The target is a bacterial (S)-ureidoglycine aminohydrolase cupin domain-containing protein.

Target sequence: MNPNRKGHPLSLLKSVDTNPSFSPNESKALPERVIAGDPAFKTWAQDAAKDDLVHTGVWEATPGETRSIKGETFEFCHILSGVVEITPDAGDTVTYRAGDSFVMKPGFTGVWKTIETVRKIYVTVG

Starting antibody Fv, numbered sequentially along each chain: VH: QVQLQESGAELMKPGASVKLSCKTSGYTTDETPFEWLKQRPGHGLEWVGEIFPKKGSIKYNEKFKGRATFTADTSSNMAYMQLSSLTTEDSAIYYCARFTLEHGRAFSYWGQGTSVTVSS VL: DIVMTQSPSSLSVSAGEKVTLSCKSSQSVLPDMDGRYMLAWYQQKPGQAPKLLIYGARYRASGVPDRFTGSGSGTDFTLTISSVQAEDLAVYYCQNYDQDSYTFGAGTKLELK

Folding the sequences together gives this model.
Amino acid sequence: MNPNRKGHPLSLLKSVDTNPSFSPNESKALPERVIAGDPAFKTWAQDAAKDDLVHTGVWEATPGETRSIKGETFEFCHILSGVVEITPDAGDTVTYRAGDSFVMKPGFTGVWKTIETVRKIYVTVG
Amino acid sequence: QVQLQESGAELMKPGASVKLSCKTSGYTTDETPFEWLKQRPGHGLEWVGEIFPKKGSIKYNEKFKGRATFTADTSSNMAYMQLSSLTTEDSAIYYCARFTLEHGRAFSYWGQGTSVTVSS
Amino acid sequence: DIVMTQSPSSLSVSAGEKVTLSCKSSQSVLPDMDGRYMLAWYQQKPGQAPKLLIYGARYRASGVPDRFTGSGSGTDFTLTISSVQAEDLAVYYCQNYDQDSYTFGAGTKLELK
């Protein structure tokens, strides 16, 4: 009997591929969220756990400025490359670069401004 | 509380035009378009189109292009849909709706609906 | 055009039962910039406007009881009601909300025995 619901062998240790070769899901921002530029997004979803509550993958954004609204989602981000400026609605702008990490907690609202094409590892909960 | 208040029921004859209204009241955090939807018994829900007064943009579902016209009055938070050349197929409940940026374009708020009846 | 197919068309159950409603898309439902599938569920009680239950395929709108759970990906999505209550009598609609293809399913009517 296969113990995996999707017919794959179960693995409890899984690497995250930070330079994936498989095709990403590509998207554009909701026009109402765009403040400046014409950013494009790529998502390489790589893992889901805890009954789809926890998602892990790699995400990329080209230069542009968008509203960032987390709602009920917690997100951890680790920047692999590029430059982003994040301005909370109730705070000062912070610049993040390769090697930097941060969290956006539930209820976060602000501005995500990609200065140089940014790639990140993300983990979302909720 | 955000509320969408729609105009009252309309009894129309074929070939006429009708103008429906939608007003936003209450506190909102983000400005988003007014969305219009049609619901006939047995045909479910159908998107008619939208007007975004802040950016001056209008989009129509191709099925209604040329027959539906959207306008807005930003000073009063009002949006309007005019539907021309009415037929009995236009008999429906028409909703206005709006989304929040958190919900993407999923429709967060709905008016109570305006019944339009077209009969000869 | 994208077609959203809901099944069953109607369902009659007893209070307290678990129900699962199906929504299938003729094409993959696209993720948004946050990686969330652009799929929503609405509840429409008799004589009322639709009410948003689920957005992003799995996220409950504010005030929606936790007995309502959305799931799925790609072309196959479900709405689960873990223990049906009397007030859940309604028609349930799924919707693809990609801005170029706002398309609703035909609905599933939930009736209580």

Every structure and every effect on binding described here is a computed prediction, not a measurement.

## Trial 1: Heavy-chain Arg105Tyr

Heavy-chain Arg105, in CDR-H3, rests on target Leu30 and forms a salt bridge with target Glu32. What happens with tyrosine there?

Prediction: The change diminishes binding, so the starting design stays. Tyrosine only grazes target Leu30, and the salt bridge is gone. Its broad, rigid ring may fit this spot poorly.

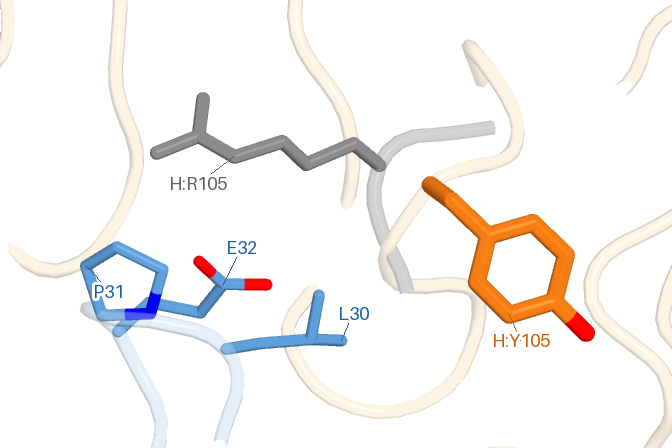
Heavy-chain Arg105Tyr beside target Leu30, Pro31 and Glu32, with the old side chain gray, the new one orange and target residues blue. Each close-up shows one of several predicted models, with close polar atoms joined by dashes; the text goes by what most predictions agree on, which may be fewer bonds.

## Trial 2: Heavy-chain Glu50His/Phe99Lys

Heavy-chain Glu50 sits near the like charge of target Glu32, which heavy-chain Phe99 lies against. How do histidine and lysine fare around this acid?

Prediction: The variant ranks far below the starting design. It cannot be placed reliably on the target, so contacts offer no explanation, and neither change can be singled out.

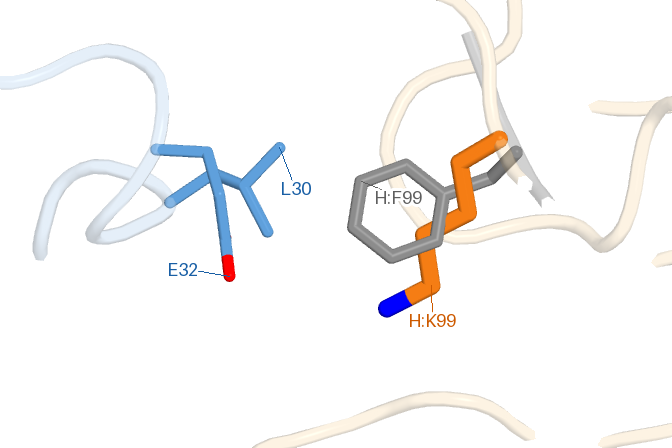
Heavy-chain Phe99Lys, laid onto the earlier design's pose, with target Leu30 and Glu32.

## Trial 3: Light-chain Met33Gln/Gly35His

In CDR-L1, light-chain Met33 touches target Ala29, Arg33, Phe41 and Thr66, and its backbone hydrogen-bonds to target Trp59. Light-chain Gly35 has no stable contact. What do two polar side chains do here?

Prediction: Together they boost binding and are carried forward. Gln33 retains only the contact with target Phe41, but His35 lies against target Trp59 and Tyr122 and hydrogen-bonds to target Glu75 and Lys120. Histidine's polar ring plausibly suits this mix of aromatic and charged residues, though its effect is not isolated.

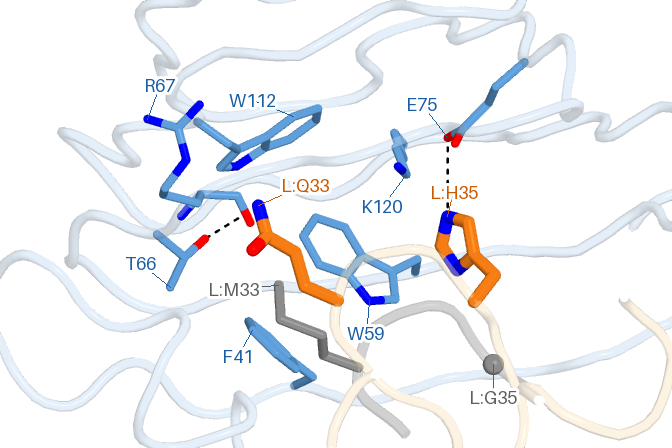
Light-chain Met33Gln/Gly35His among target residues including Phe41, Trp59, Glu75 and Lys120.

## Trial 4: Heavy-chain His103Gly

Heavy-chain His103, in CDR-H3, makes no lasting contact with the target. Does removing its side chain matter?

Prediction: Binding is essentially unchanged, and the change is not kept. Glycine makes no stable contact either, suggesting that this position contributes little.

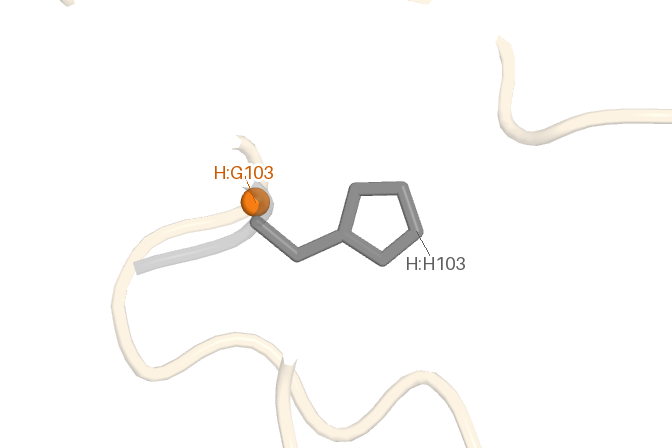
Heavy-chain His103Gly, with no target residue close enough to draw.

## Trial 5: Heavy-chain Ser57Ile/light-chain Pro31Leu

Heavy-chain Ser57, in CDR-H2, has no regular partner on the target. Light-chain Pro31 touches target Thr43, and its backbone hydrogen-bonds to target Ser27. What comes of larger hydrophobic residues at both?

Prediction: The variant binds more tightly and becomes the best design so far. Ile57 meets target Pro31. Leu31 keeps proline's contacts and adds packing and a backbone hydrogen bond with target Asn25, which the light-chain Val29 backbone now bonds to as well. Replacing proline frees a backbone NH and may let the loop settle along the target strand, but either change could drive the gain.

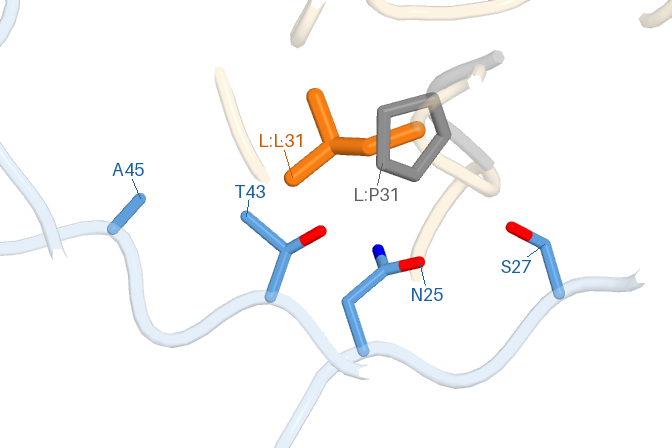
Light-chain Pro31Leu with target Asn25, Ser27, Thr43 and Ala45.

## Trial 6: Light-chain Gln33Glu/His35Phe

Light-chain Gln33 touches target Phe41 and now hydrogen-bonds to target Thr66 and the Arg67 backbone. Light-chain His35 still engages target Trp59, Tyr122, Glu75 and Lys120. Can similar shapes with different chemistry stand in?

Prediction: This pair ranks lower than the best design so far. The binder shifts, leaving Glu33 brushing target Arg33 and Phe41, and Phe35 against target His55 and Tyr122. Neither new side chain can donate a hydrogen bond, which probably matters here.

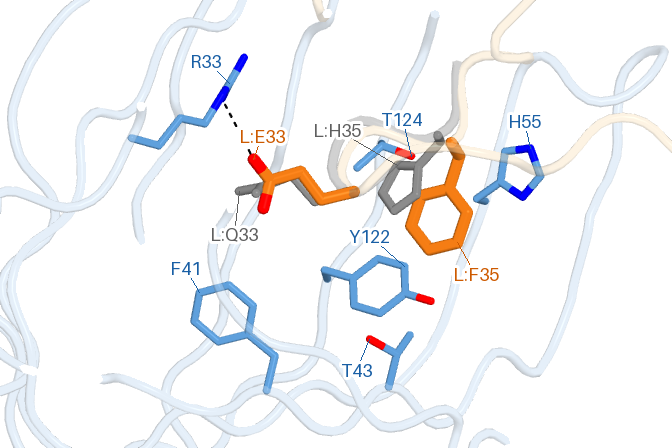
Light-chain Gln33Glu/His35Phe near target Arg33, Phe41, His55 and Tyr122, with the old binder laid onto the new pose.

## Trial 7: Light-chain Gln99Pro

Light-chain Gln99, in CDR-L3, skims target Lys28 and Leu30. How does proline compare?

Prediction: The two rank about level, and glutamine stays. Proline settles against target Leu30, but the added packing apparently makes little net difference.

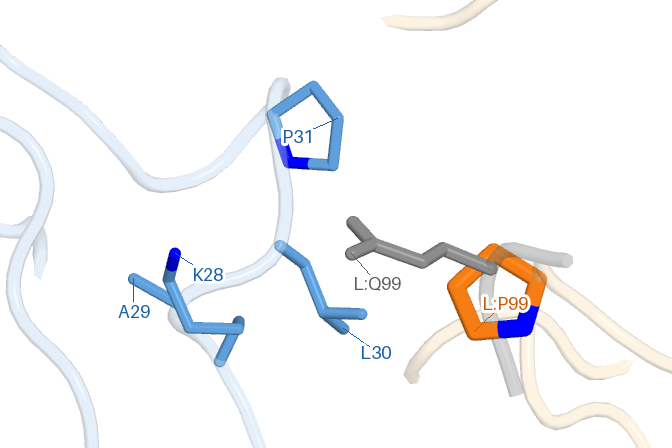
Light-chain Gln99Pro beside target Lys28, Ala29, Leu30 and Pro31.

## Trial 8: Light-chain Arg36Tyr/Tyr59Ser

Light-chain Arg36 hydrogen-bonds to target Thr73 and the Lys70 backbone. Light-chain Tyr59, in CDR-L2, also bonds to Thr73, and rests on target Gly126 while bonding to its backbone. What if both are replaced?

Prediction: Binding is far weaker than in the best design so far. The pose moves, Tyr36 finds no stable partner, and Ser59 scarcely reaches target Glu72. The original side chains probably supply the reach that those hydrogen bonds need.

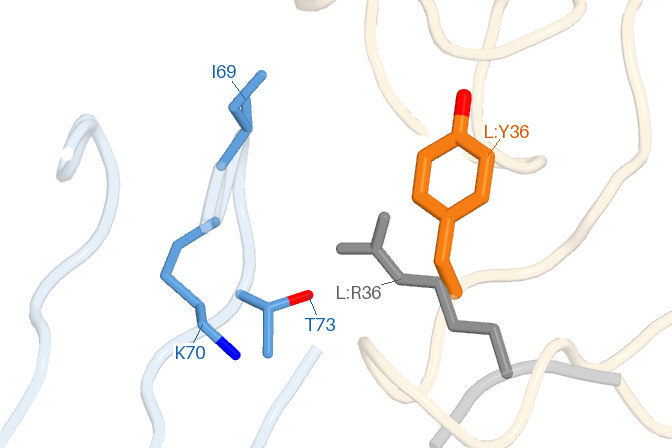
Light-chain Arg36Tyr with target Ile69, Lys70 and Thr73.

## Trial 9: Heavy-chain Arg105Val

Heavy-chain Arg105 now lies against both target Leu30 and Glu32, with its salt bridge to the latter intact. What does a small, branched side chain do instead?

Prediction: Valine boosts binding and joins the best design so far. It keeps the contact with target Leu30 and gives up the salt bridge. Elsewhere, heavy-chain Phe52 gains contact with target Pro31, light-chain Arg58 with target His55, and light-chain Gln99 with target Ser27. A compact hydrophobic group may let the surfaces meet better than arginine or tyrosine does.

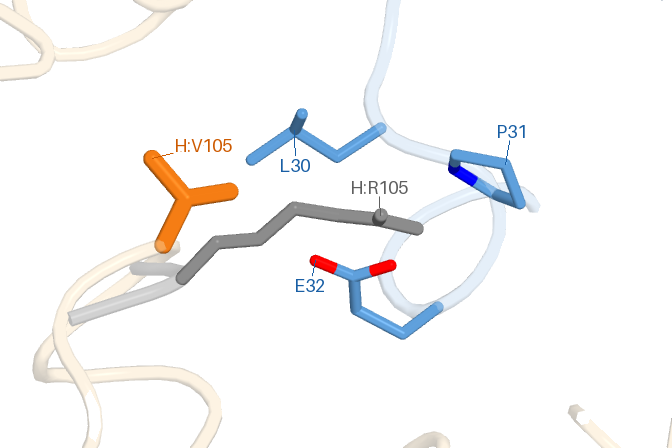
Heavy-chain Arg105Val with target Leu30, Pro31 and Glu32.

## Trial 10: Light-chain Leu30Lys

Light-chain Leu30 leans on target Ser27. Does lysine suit this polar neighbor?

Prediction: The variant binds more weakly, so leucine stays. Lysine still touches target Ser27, but light-chain Gln99 loses its own contact there and its hydrogen bond to the target Lys28 backbone. The cost may therefore be indirect.

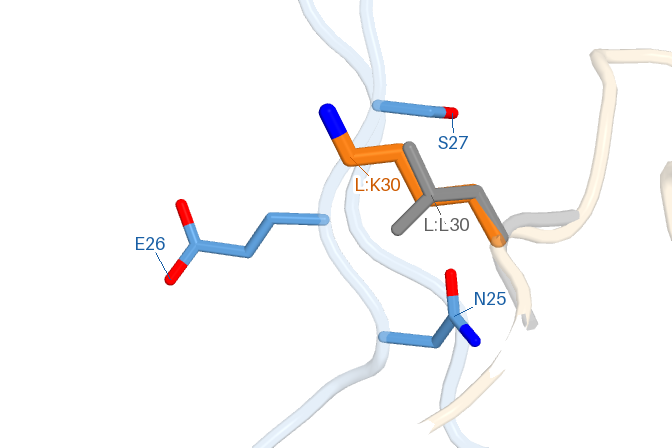
Light-chain Leu30Lys beside target Asn25, Glu26 and Ser27.

## Trial 11: Heavy-chain Lys55Arg/light-chain Leu30Ile

Heavy-chain Lys55 hydrogen-bonds to the backbone of target Val34, while light-chain Leu30 touches target Ser27. What follows from two conservative changes?

Prediction: The ranking holds about steady, and neither is kept. Arg55 rests on target Val34 and bonds to the target Pro31 backbone, while Ile30 preserves leucine's contact. Each seems to do much the same job as its predecessor.

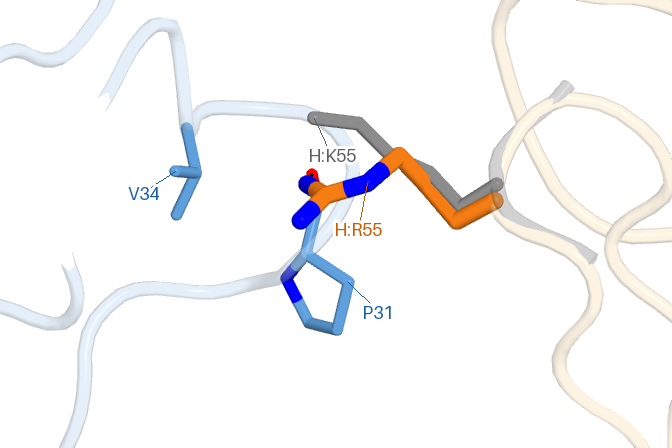
Heavy-chain Lys55Arg with target Pro31 and Val34.

## Trial 12: Heavy-chain Phe99Tyr

The ring of heavy-chain Phe99 lies against target Glu32. What does adding a hydroxyl do?

Prediction: Binding is about the same, so phenylalanine remains. Tyrosine keeps the packing and adds a hydrogen bond to target Glu32. That bond may only repay the cost of taking both groups away from water.

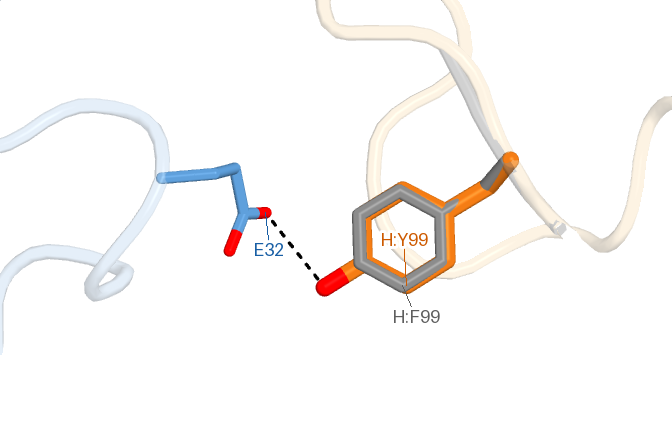
Heavy-chain Phe99Tyr beside target Glu32.

## Trial 13: Heavy-chain Phe52Trp/light-chain Tyr59Leu

Heavy-chain Phe52 covers target Pro31 and Glu32, and light-chain Tyr59 hydrogen-bonds to target Thr73 and Gly126. What if the first grows and the second shrinks?

Prediction: The variant roughly ties with the best design so far and is set aside. Trp52 keeps the same partners, while Leu59 hardly reaches tyrosine's. Some contacts elsewhere disappear, but light-chain Ser71 and Gly72 pick up target Asp52, so gains and losses may cancel.

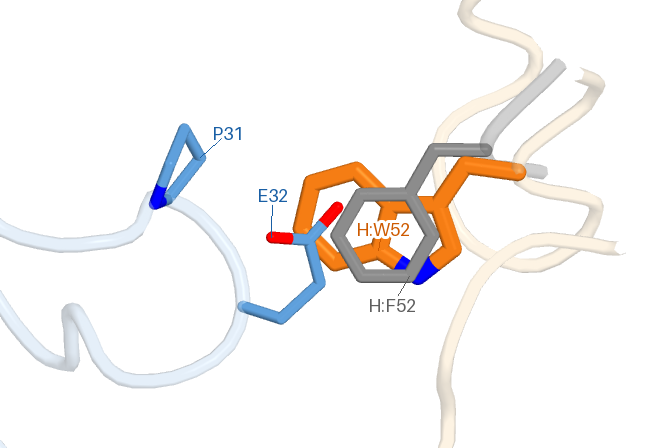
Heavy-chain Phe52Trp with target Pro31 and Glu32.

## Trial 14: Heavy-chain Ile57Pro/light-chain Leu31Gln

Heavy-chain Ile57 touches target Pro31. Light-chain Leu31 lies against target Asn25 and Thr43, with backbone hydrogen bonds to target Asn25 and Ser27. How do proline and glutamine fare?

Prediction: They sharply diminish binding and are dropped. Pro57 has no stable contact, and Gln31 loses both links to target Asn25. Heavy-chain Phe52 and Lys55 also lose contacts, hinting that proline disturbs CDR-H2, though either change could be responsible for the fall.

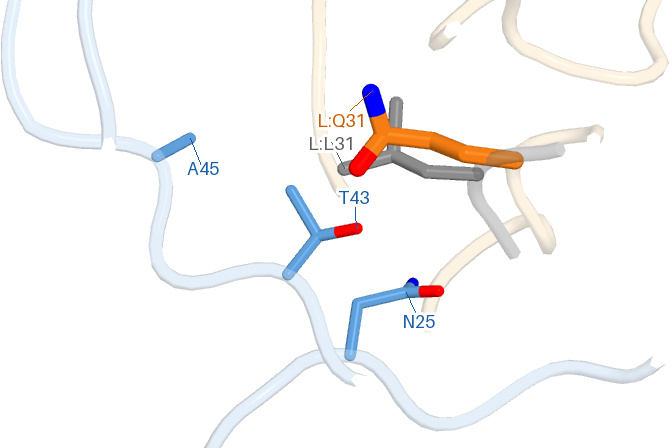
Light-chain Leu31Gln with target Asn25, Thr43 and Ala45.

## Trial 15: Light-chain Val29His/His35Phe

The backbone of light-chain Val29 hydrogen-bonds to target Asn25. Light-chain His35 rests on target Trp59 and Tyr122 and bonds to target Glu75 and Lys120. What happens with a new ring at each position?

Prediction: The variant ranks far lower than the best design so far. His29 only grazes target Asn25, and light-chain Leu31 loses hold of that residue too. Phe35 fits against target Trp59, Glu75, Tyr122 and Thr124 but lacks histidine's hydrogen bonds. Losses at both sites probably contribute.

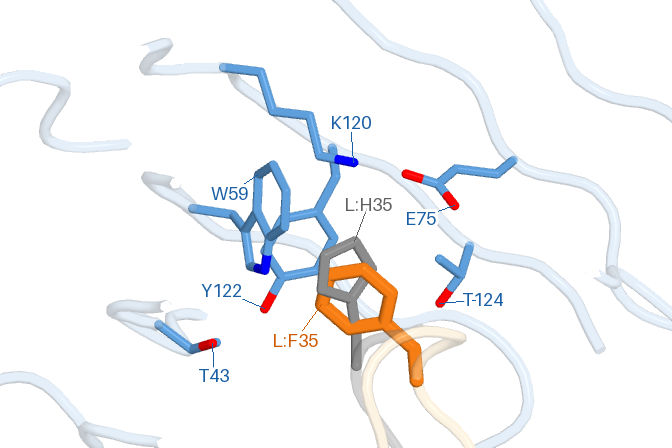
Light-chain His35Phe among target residues including Trp59, Glu75, Lys120 and Tyr122.

## Trial 16: Light-chain Leu30Asp/Tyr97Leu

Light-chain Leu30 contacts target Ser27, and light-chain Tyr97, in CDR-L3, contacts target Leu30. What is the effect of aspartate and leucine?

Prediction: Binding weakens, and the pair is not kept. Asp30 still touches target Ser27, but Leu97 has no lasting contact, perhaps because it is too short. As with lysine at light-chain position 30, light-chain Gln99 parts from target Ser27.

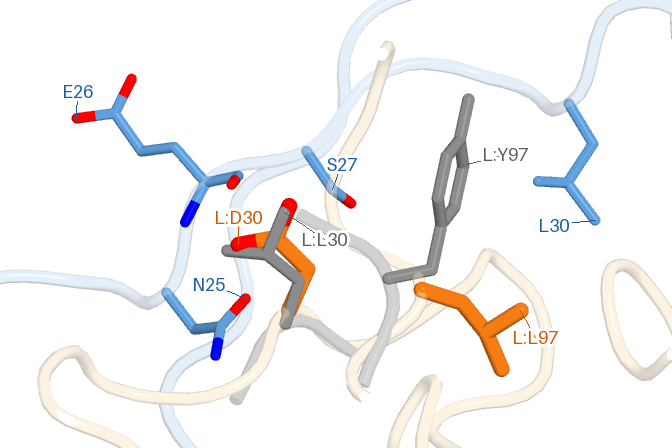
Light-chain Leu30Asp/Tyr97Leu with target Asn25, Glu26, Ser27 and Leu30.

## The resulting design

The overall best comes from trial 9 and carries heavy-chain Ser57Ile/Arg105Val and light-chain Pro31Leu/Met33Gln/Gly35His. It ranks far higher than the start, and its interface is predicted with confidence.

Final sequence: VH: QVQLQESGAELMKPGASVKLSCKTSGYTTDETPFEWLKQRPGHGLEWVGEIFPKKGIIKYNEKFKGRATFTADTSSNMAYMQLSSLTTEDSAIYYCARFTLEHGVAFSYWGQGTSVTVSS VL: DIVMTQSPSSLSVSAGEKVTLSCKSSQSVLLDQDHRYMLAWYQQKPGQAPKLLIYGARYRASGVPDRFTGSGSGTDFTLTISSVQAEDLAVYYCQNYDQDSYTFGAGTKLELK

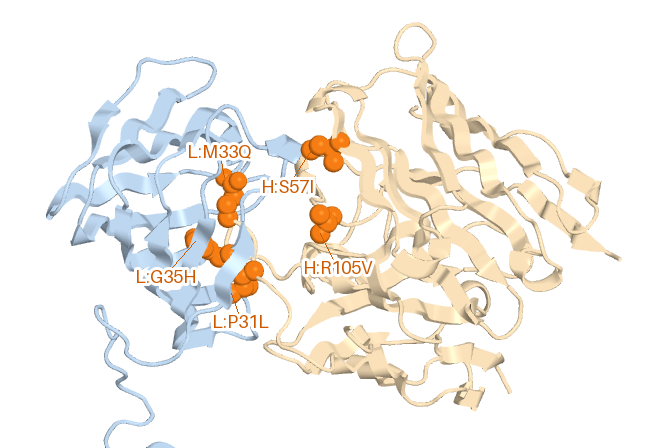
The final complex, with the target pale blue, the binder pale orange and side chains that differ from the start as orange spheres.

## What this target wants

The predictions favor an interface carried largely by CDR-L1. Light-chain Val29 and Leu31 offer backbone hydrogen bonds to the target strand around Asn25 and Ser27. Light-chain Gln33 and His35 combine packing with hydrogen bonding, the histidine linking target Glu75 and Lys120. Light-chain Asp34 pairs with target Arg33 and Lys70, while long donors at light-chain 36 and 59 reach target Thr73. Most evidence for these positions comes from paired changes, so individual roles are inferred.

Around target Leu30, Pro31 and Glu32, the predictions favor hydrophobic packing: aromatic rings at heavy-chain 52 and 99 and light-chain 97, isoleucine at heavy-chain 57, and compact valine at heavy-chain 105.

They disfavor tyrosine at heavy-chain 105, charge at light-chain 30, and combinations that strip hydrogen bonds from CDR-L1. Adding polar partners for target Glu32 brings no predicted gain, and the best design does without a salt bridge to it.